# Mutating an antibody Fv against a Bacillales ATP-binding cassette protein

A phenylalanine in a glycine-rich loop, just ahead of a pair of arginines, marked this site on an ATP-binding cassette domain-containing protein from Bacillales. Helices with a mixture of charges flanked the loop.

Target sequence: HKTIEDNVAFGLKMQKVGKKKRLNAARSMLDHVGLSGFGRRFPEELSGGQQQRVALARALVANPRVLLMDEPFSALDKKKKKQR

Starting Fv: VH: EVQLQESGPSLVKPSQTLSLTCSVTGDSITSRAWSWIRKFPGNKLEYMGYIDVDGGTDYHPSLKSRISITRDTSKNQYYLQLNSVTTEDTATYYCASNSGSVWGAGTTVTVSS VL: DIVLTQSPATLSVTPGDSVSLSCRASQSIDGYLHWYQQKSHESPRLLIKYADTLESGIPSRFSGSGSGTDFTLSINSVETEDFGMYFCQQTNSLPYTFGGGTKLEIK

Backbone model:
Amino acid sequence: HKTIEDNVAFGLKMQKVGKKKRLNAARSMLDHVGLSGFGRRFPEELSGGQQQRVALARALVANPRVLLMDEPFSALDKKKKKQR
Amino acid sequence: EVQLQESGPSLVKPSQTLSLTCSVTGDSITSRAWSWIRKFPGNKLEYMGYIDVDGGTDYHPSLKSRISITRDTSKNQYYLQLNSVTTEDTATYYCASNSGSVWGAGTTVTVSS
Amino acid sequence: DIVLTQSPATLSVTPGDSVSLSCRASQSIDGYLHWYQQKSHESPRLLIKYADTLESGIPSRFSGSGSGTDFTLSINSVETEDFGMYFCQQTNSLPYTFGGGTKLEIK
């Protein structure tokens, strides 16, 4: 049974990214999708809307461009999320 | 640029309800979780609770019986209500993004007769 | 509640000194430890998130380390604008808590 941050970081784990780096990336991406502080929770503790945001974070965190950026993606992520 | 501004009374009588507003500009309040934090005389900080992107809330257990955090998405504002205040609620109140990346300037509230 | 103990309570230094501030948690908080600076009459400013990640816009002389229960904020070559209060915060579990602070003051 895996925490939300472990789920978000899974693709990076498969890419052999070290635990500290992949968890920090996952935590930062969770912040960007509006789930700040939820990284230690389990999927059953989340609403459907929150689970959708976890799925978005998981999809985005493995993007090489996301790993290189210093600034939050919240404006871009919010626009894409709102348009869907 | 995201900016937060607290507003509300600076003086509240004991047993009344403290009501504060946080006005958010530069971002939609549904895009992230937002919190209330207060700083007591003597530099002690206390995290009071947050409202998440879906409107769900979670509160400090010691405040749970008398706190309410709500929002109005059409005004892009979120609110703090603290019922039955005592002098121990005298503090500077801050609104902030839950990640801590953005803070309001703070508003000092004194609870006194 | 998770108690964060900061030490020392006060640290007096001369600009140019390098310093380390300690934050110790009463139980493991993994890497869910954040550092804030607060100067007089200002709101807190996030410096370090998740123990070691520098917040955008924060000078590189600030760095963080640690995991589990023992965490350190380091300032390499303190500048005059760095004097003020420093707080650690944990966000591993609710209620989120802050440490009591370390005052960094000019010697």

All structures and outcomes here were computed, with predicted complexes judged at their interface, and none was measured. HC and LC mark the binder's heavy and light chains, each numbered sequentially, and unprefixed residues belong to the target. Each variant was built on and compared with the template, the best design up to that point.

## 1. LC D30T

LC D30, in CDR-L1, formed a salt bridge with R40. Due to its mutation to threonine, the predicted interaction was undermined. No reliable pose emerged, possibly because a neutral side chain could not complement the nearby arginines.

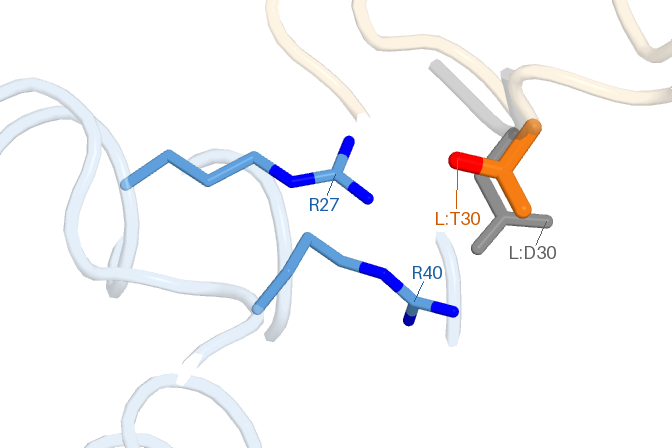
LC D30T near R27 and R40, with the old side chain gray, the new one orange and target residues blue. Only one of the repeated predictions is pictured each time, with dashes for its possible hydrogen bonds; a bond that most other predictions lack is treated as absent in the text.

## 2. HC A33E + LC T91Y

HC A33 in CDR-H1 grazed G34, while LC T91 in CDR-L3 had no consistent target contact. The double variant was predicted to bind worse and could not be placed with confidence. Either larger side chain may have crowded the binding loops.

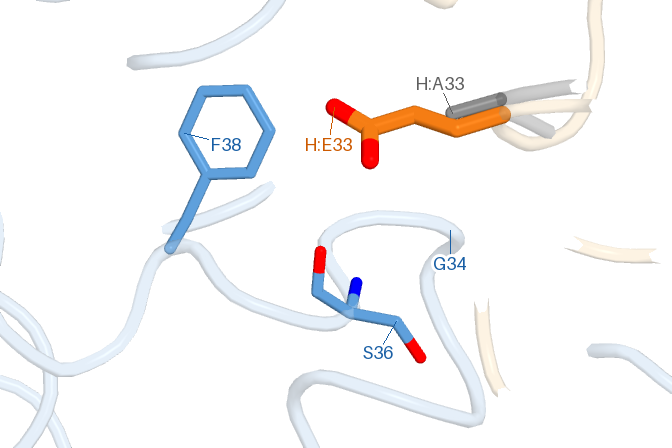
HC A33E beside G34, S36 and F38.

## 3. HC D54E

HC D54, in CDR-H2, hydrogen-bonded to S47. Lengthening it to glutamate was likely beneficial for binding, and this variant became the template. HC E54 kept the bond and also packed against Q50, presumably through its extra reach. Elsewhere, LC Y50 gained packing on N24 and the LC G66 backbone bonded to K20, while hydrogen bonds from HC D52 to Q50 and HC S99 to S36 were lost.

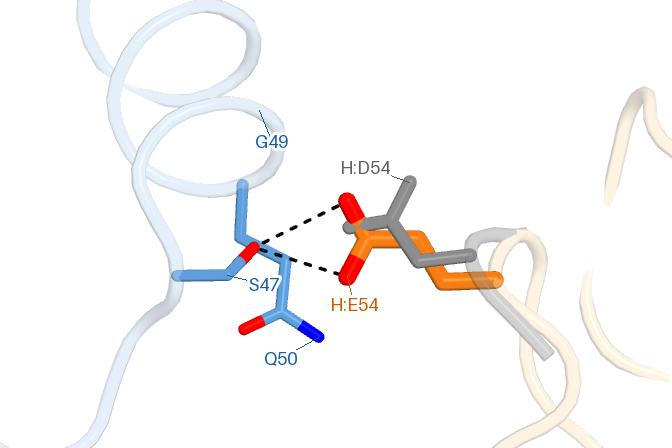
HC D54E with S47, G49 and Q50.

## 4. HC S99D

HC S99, in CDR-H3, rested against D31. Following mutation to aspartate, the Fv was expected to bind about as strongly as before, and the template stayed. HC D99 kept the packing and regained the backbone hydrogen bond to S36, but its charge lay close to that of D31. Gain and repulsion may have cancelled.

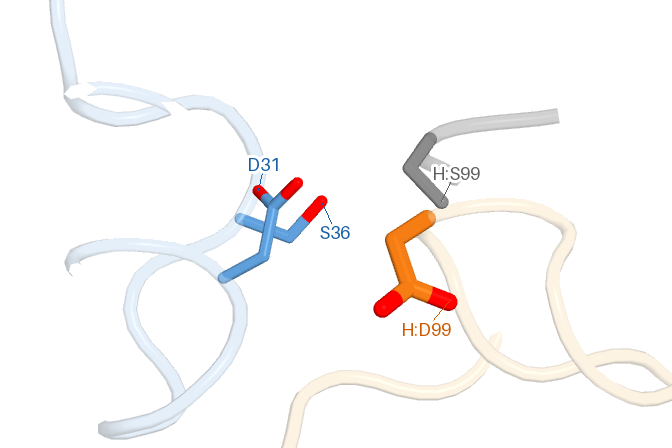
HC S99D beside D31 and S36.

## 5. HC R32W + LC Y50F

HC R32 only brushed G34, whereas LC Y50 in CDR-L2 packed along N24, R27 and D31, hydrogen-bonding to D31 and making a backbone bond with N24. The predicted outcome was a large loss, with no dependable pose. Phenylalanine lacks the hydroxyl that probably engaged D31, although the bulky tryptophan could also have been responsible.

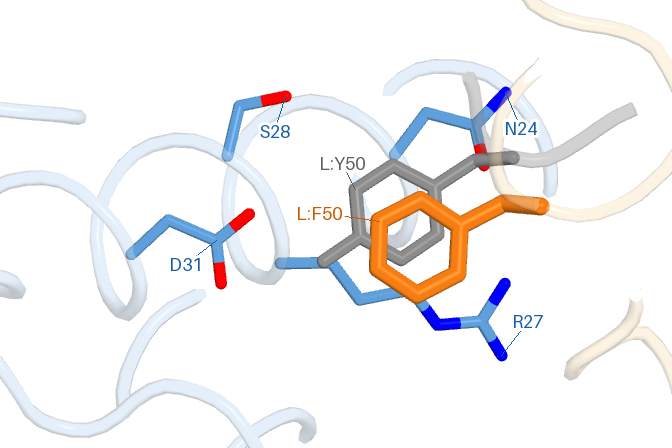
LC Y50F with N24, R27, S28 and D31.

## 6. HC D52F + HC N98K

HC D52 lay against F38, and HC N98 in CDR-H3 packed on and hydrogen-bonded to S36, including its backbone. With both mutations, the binder likely ranked far below the template. Its position was uncertain, perhaps because short polar side chains fitted this loop more closely than a ring or a long cation could.

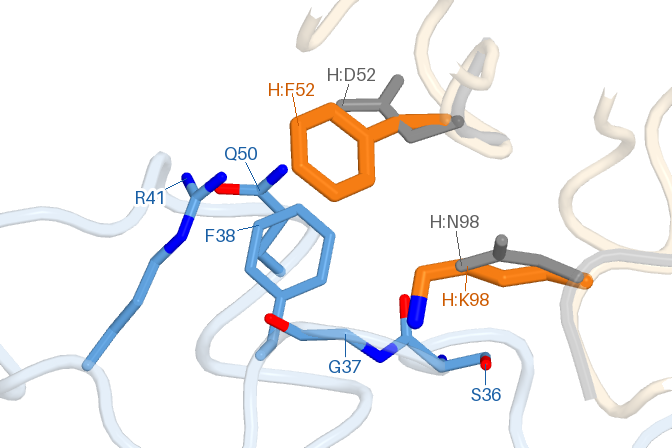
HC D52F + HC N98K near S36, F38, R41 and Q50, with the variant superposed on the earlier pose.

## 7. HC V53I + HC E54D

HC V53 packed against G34 and R53, and HC E54 contacted S47 and Q50. Due to these mutations, the modelled interaction was severely undermined, leaving no convincing pose. Restoring aspartate undid an earlier gain, and isoleucine may have added strain against G34.

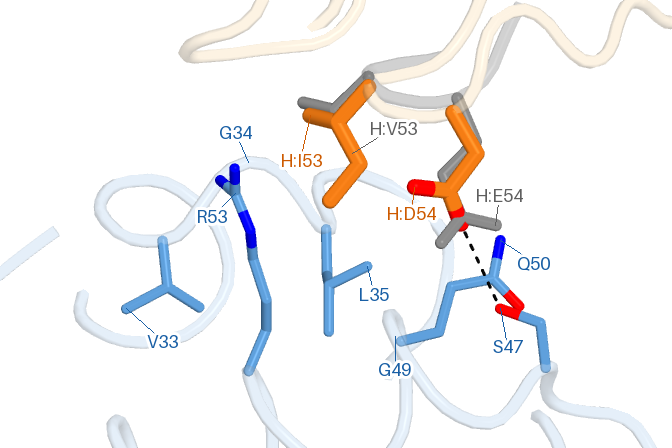
HC V53I + HC E54D near G34, S47, Q50 and R53.

## 8. HC D58H + LC Y50V

HC D58 formed a salt bridge with R41, and LC Y50 lay along N24, R27 and D31. This variant was predicted to bind much worse and did not dock reliably. It gave up both a complementary charge and an aromatic contact surface, so either loss might have mattered.

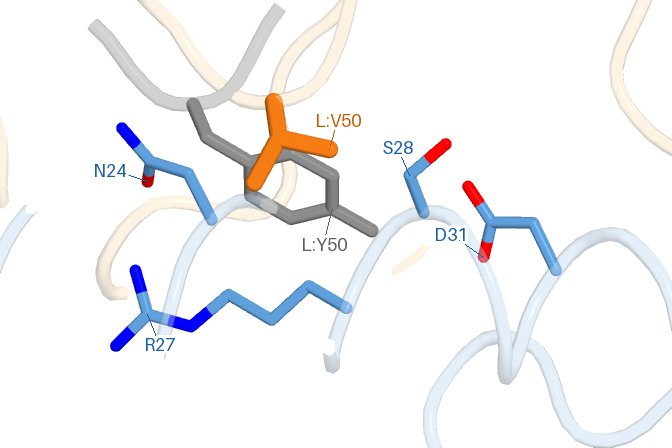
LC Y50V with N24, R27, S28 and D31.

## 9. HC S31F + LC G31A

HC S31 made only glancing contact with G34 and R53, as did LC G31 with R27. The pair was likely neutral for binding and was not kept. Both replacements remained peripheral, which probably explained their tolerance. HC S99 recovered its backbone bond to S36, while LC D30 lost both its R40 salt bridge and an unfavorable approach to E5.

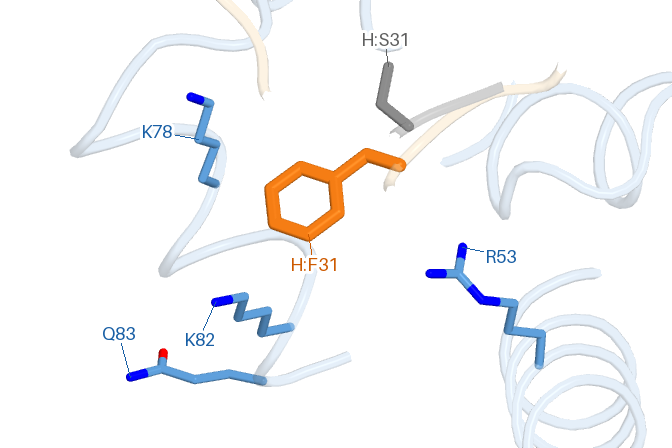
HC S31F near R53, K78, K82 and Q83.

## 10. HC Y50L + HC V53Y

In CDR-H2, HC Y50 hydrogen-bonded to R41 and HC V53 sat against G34 and R53. Following these mutations, the Fv was expected to bind far more weakly. No trustworthy pose was found. Leucine could not supply that hydrogen bond, and tyrosine may have been too large for the valine's place.

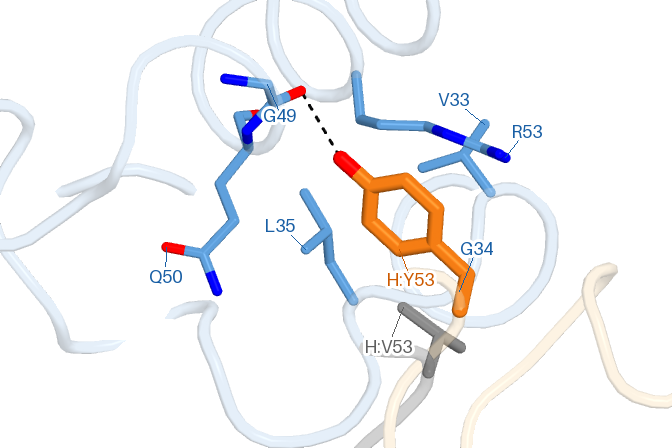
HC V53Y among G34, Q50 and R53.

## 11. HC R32H + LC D52E

HC R32 skimmed G34, while LC D52 in CDR-L2 made a salt bridge with K20 and a hydrogen bond to N24. The predicted outcome was an improvement, and both mutations entered the template. LC E52 lost the N24 bond but kept the bridge and added packing on K20. HC H32 lightly touched D31, H32 and G34. The longer acid may have suited the lysine better, though neither mutation was tested alone.

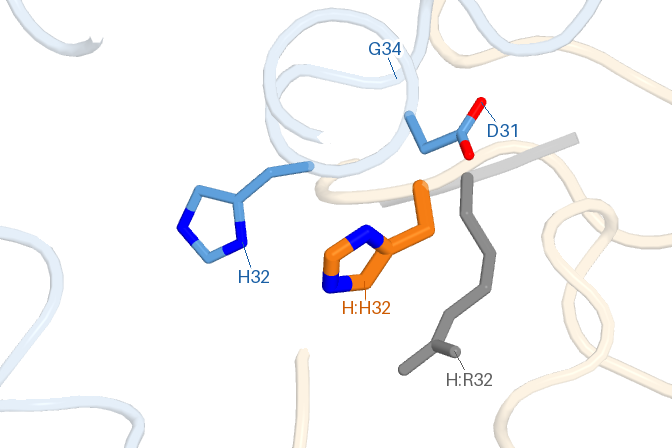
HC R32H beside D31, H32 and G34 of the target.

## 12. HC D52E + LC E52K

HC D52 now only grazed F38 and Q50, while LC E52 paired with K20. With these mutations, the binder likely ranked far below the template. HC E52 packed on F38 and hydrogen-bonded to Q50, but LC K52 put a positive charge beside K20. Exchanging attraction for repulsion was the more plausible cause.

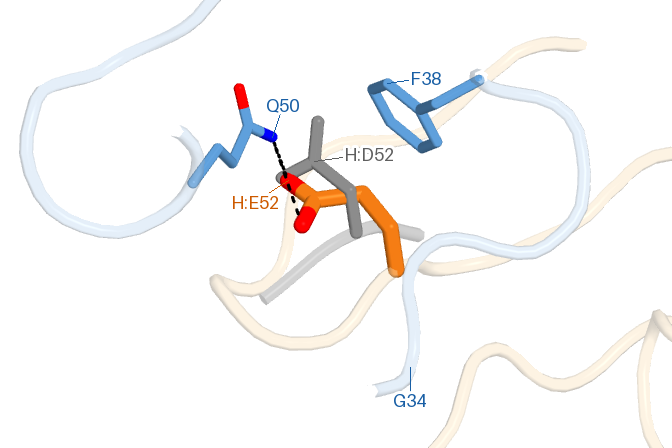
HC D52E with G34, F38 and Q50.

## 13. LC Y50L

LC Y50 still spanned N24, R27 and D31. Due to leucine at this position, the predicted interaction was badly undermined, and the pose became uncertain. This single mutation isolated the tyrosine's importance. Together with the phenylalanine and valine variants, it suggested that hydrophobic packing could not replace a ring bearing a hydroxyl.

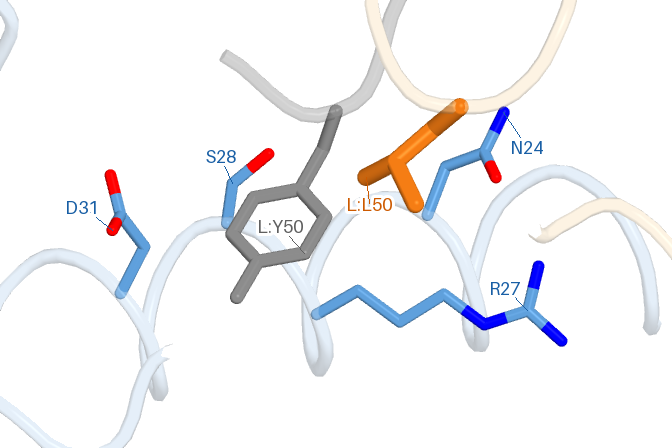
LC Y50L with N24, R27, S28 and D31.

## 14. HC V53T + LC N92Y

HC V53 packed on G34 and R53, and LC N92 in CDR-L3 hydrogen-bonded to R40. The variant was predicted to bind better and became the template. HC T53 preserved the packing, while LC Y92 retained hydrogen bonding to R40 and added packing and a backbone bond. Elsewhere, the HC S31 backbone bonded to R53, HC H32 packed on G34 and HC E54 on S47, although LC D30 lost its R40 bridge. Tyrosine often lies well against arginine, but the credit could not be divided between the mutations.

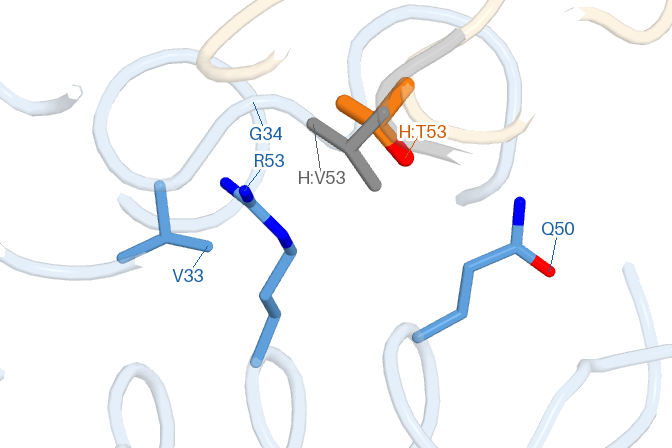
HC V53T with V33, G34, Q50 and R53.

## 15. HC H32R + HC S99G

HC H32 packed on G34, while HC S99 touched D31 and made a backbone hydrogen bond to S36. These mutations were likely very detrimental to binding. HC R32 still met G34, but HC G99 scarcely reached S36. HC T53 traded its packing for a hydrogen bond to Q50, and HC T30 lost its backbone bond to R53. A new salt bridge from LC K49 to D31 apparently could not offset this loosened heavy-chain fit.

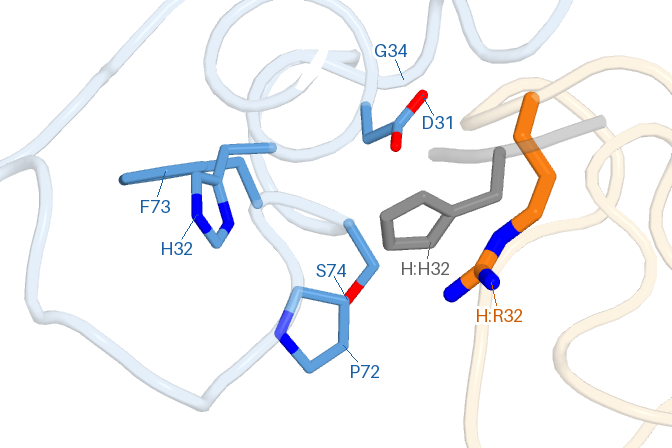
HC H32R near the target's D31, H32, G34 and F73.

## 16. LC G31L

LC G31, in CDR-L1, lay just within reach of R27. Following mutation to leucine, the Fv was expected to bind more weakly. LC L31 packed on K20, but LC Y50 lost its packing on D31. Since alanine had been tolerated in a double variant, the greater bulk may have displaced the tyrosine.

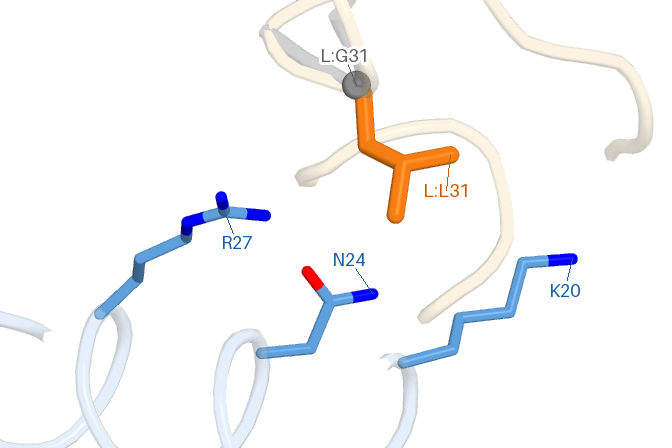
LC G31L near K20, N24 and R27, with the old binder superposed on the new pose.

## What the target wants

The best design was variant 14, carrying HC R32H + HC V53T + HC D54E + LC D52E + LC N92Y. It was predicted to bind far better than the start, with a confidently modelled interface.

Final Fv: VH: EVQLQESGPSLVKPSQTLSLTCSVTGDSITSHAWSWIRKFPGNKLEYMGYIDTEGGTDYHPSLKSRISITRDTSKNQYYLQLNSVTTEDTATYYCASNSGSVWGAGTTVTVSS VL: DIVLTQSPATLSVTPGDSVSLSCRASQSIDGYLHWYQQKSHESPRLLIKYAETLESGIPSRFSGSGSGTDFTLSINSVETEDFGMYFCQQTYSLPYTFGGGTKLEIK

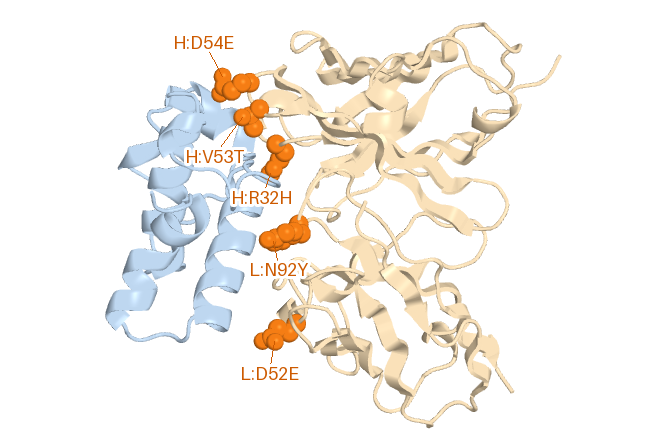
The final complex, with the target pale blue, the binder pale orange and side chains that differ from the start as orange spheres.

The clearest predicted preferences, each isolated by a single mutation, were for tyrosine at LC 50 against N24, R27 and D31, glutamate at HC 54 against S47 and Q50, and aspartate at LC 30, which ended up paired with R27.

Less directly, the predictions favored acids and tyrosines facing the basic residues: LC E52 at K20, LC Y92 at R40, and HC D58 and HC Y50 at R41. LC Y32, never mutated, also engaged E5, R27 and R40. Along G34, S36 and F38, they favored the modest polar side chains of HC H32, HC D52, HC T53, HC N98 and HC S99. They argued against positive charge facing K20, bulk at LC 31 or HC 53, and purely hydrophobic replacements for LC Y50.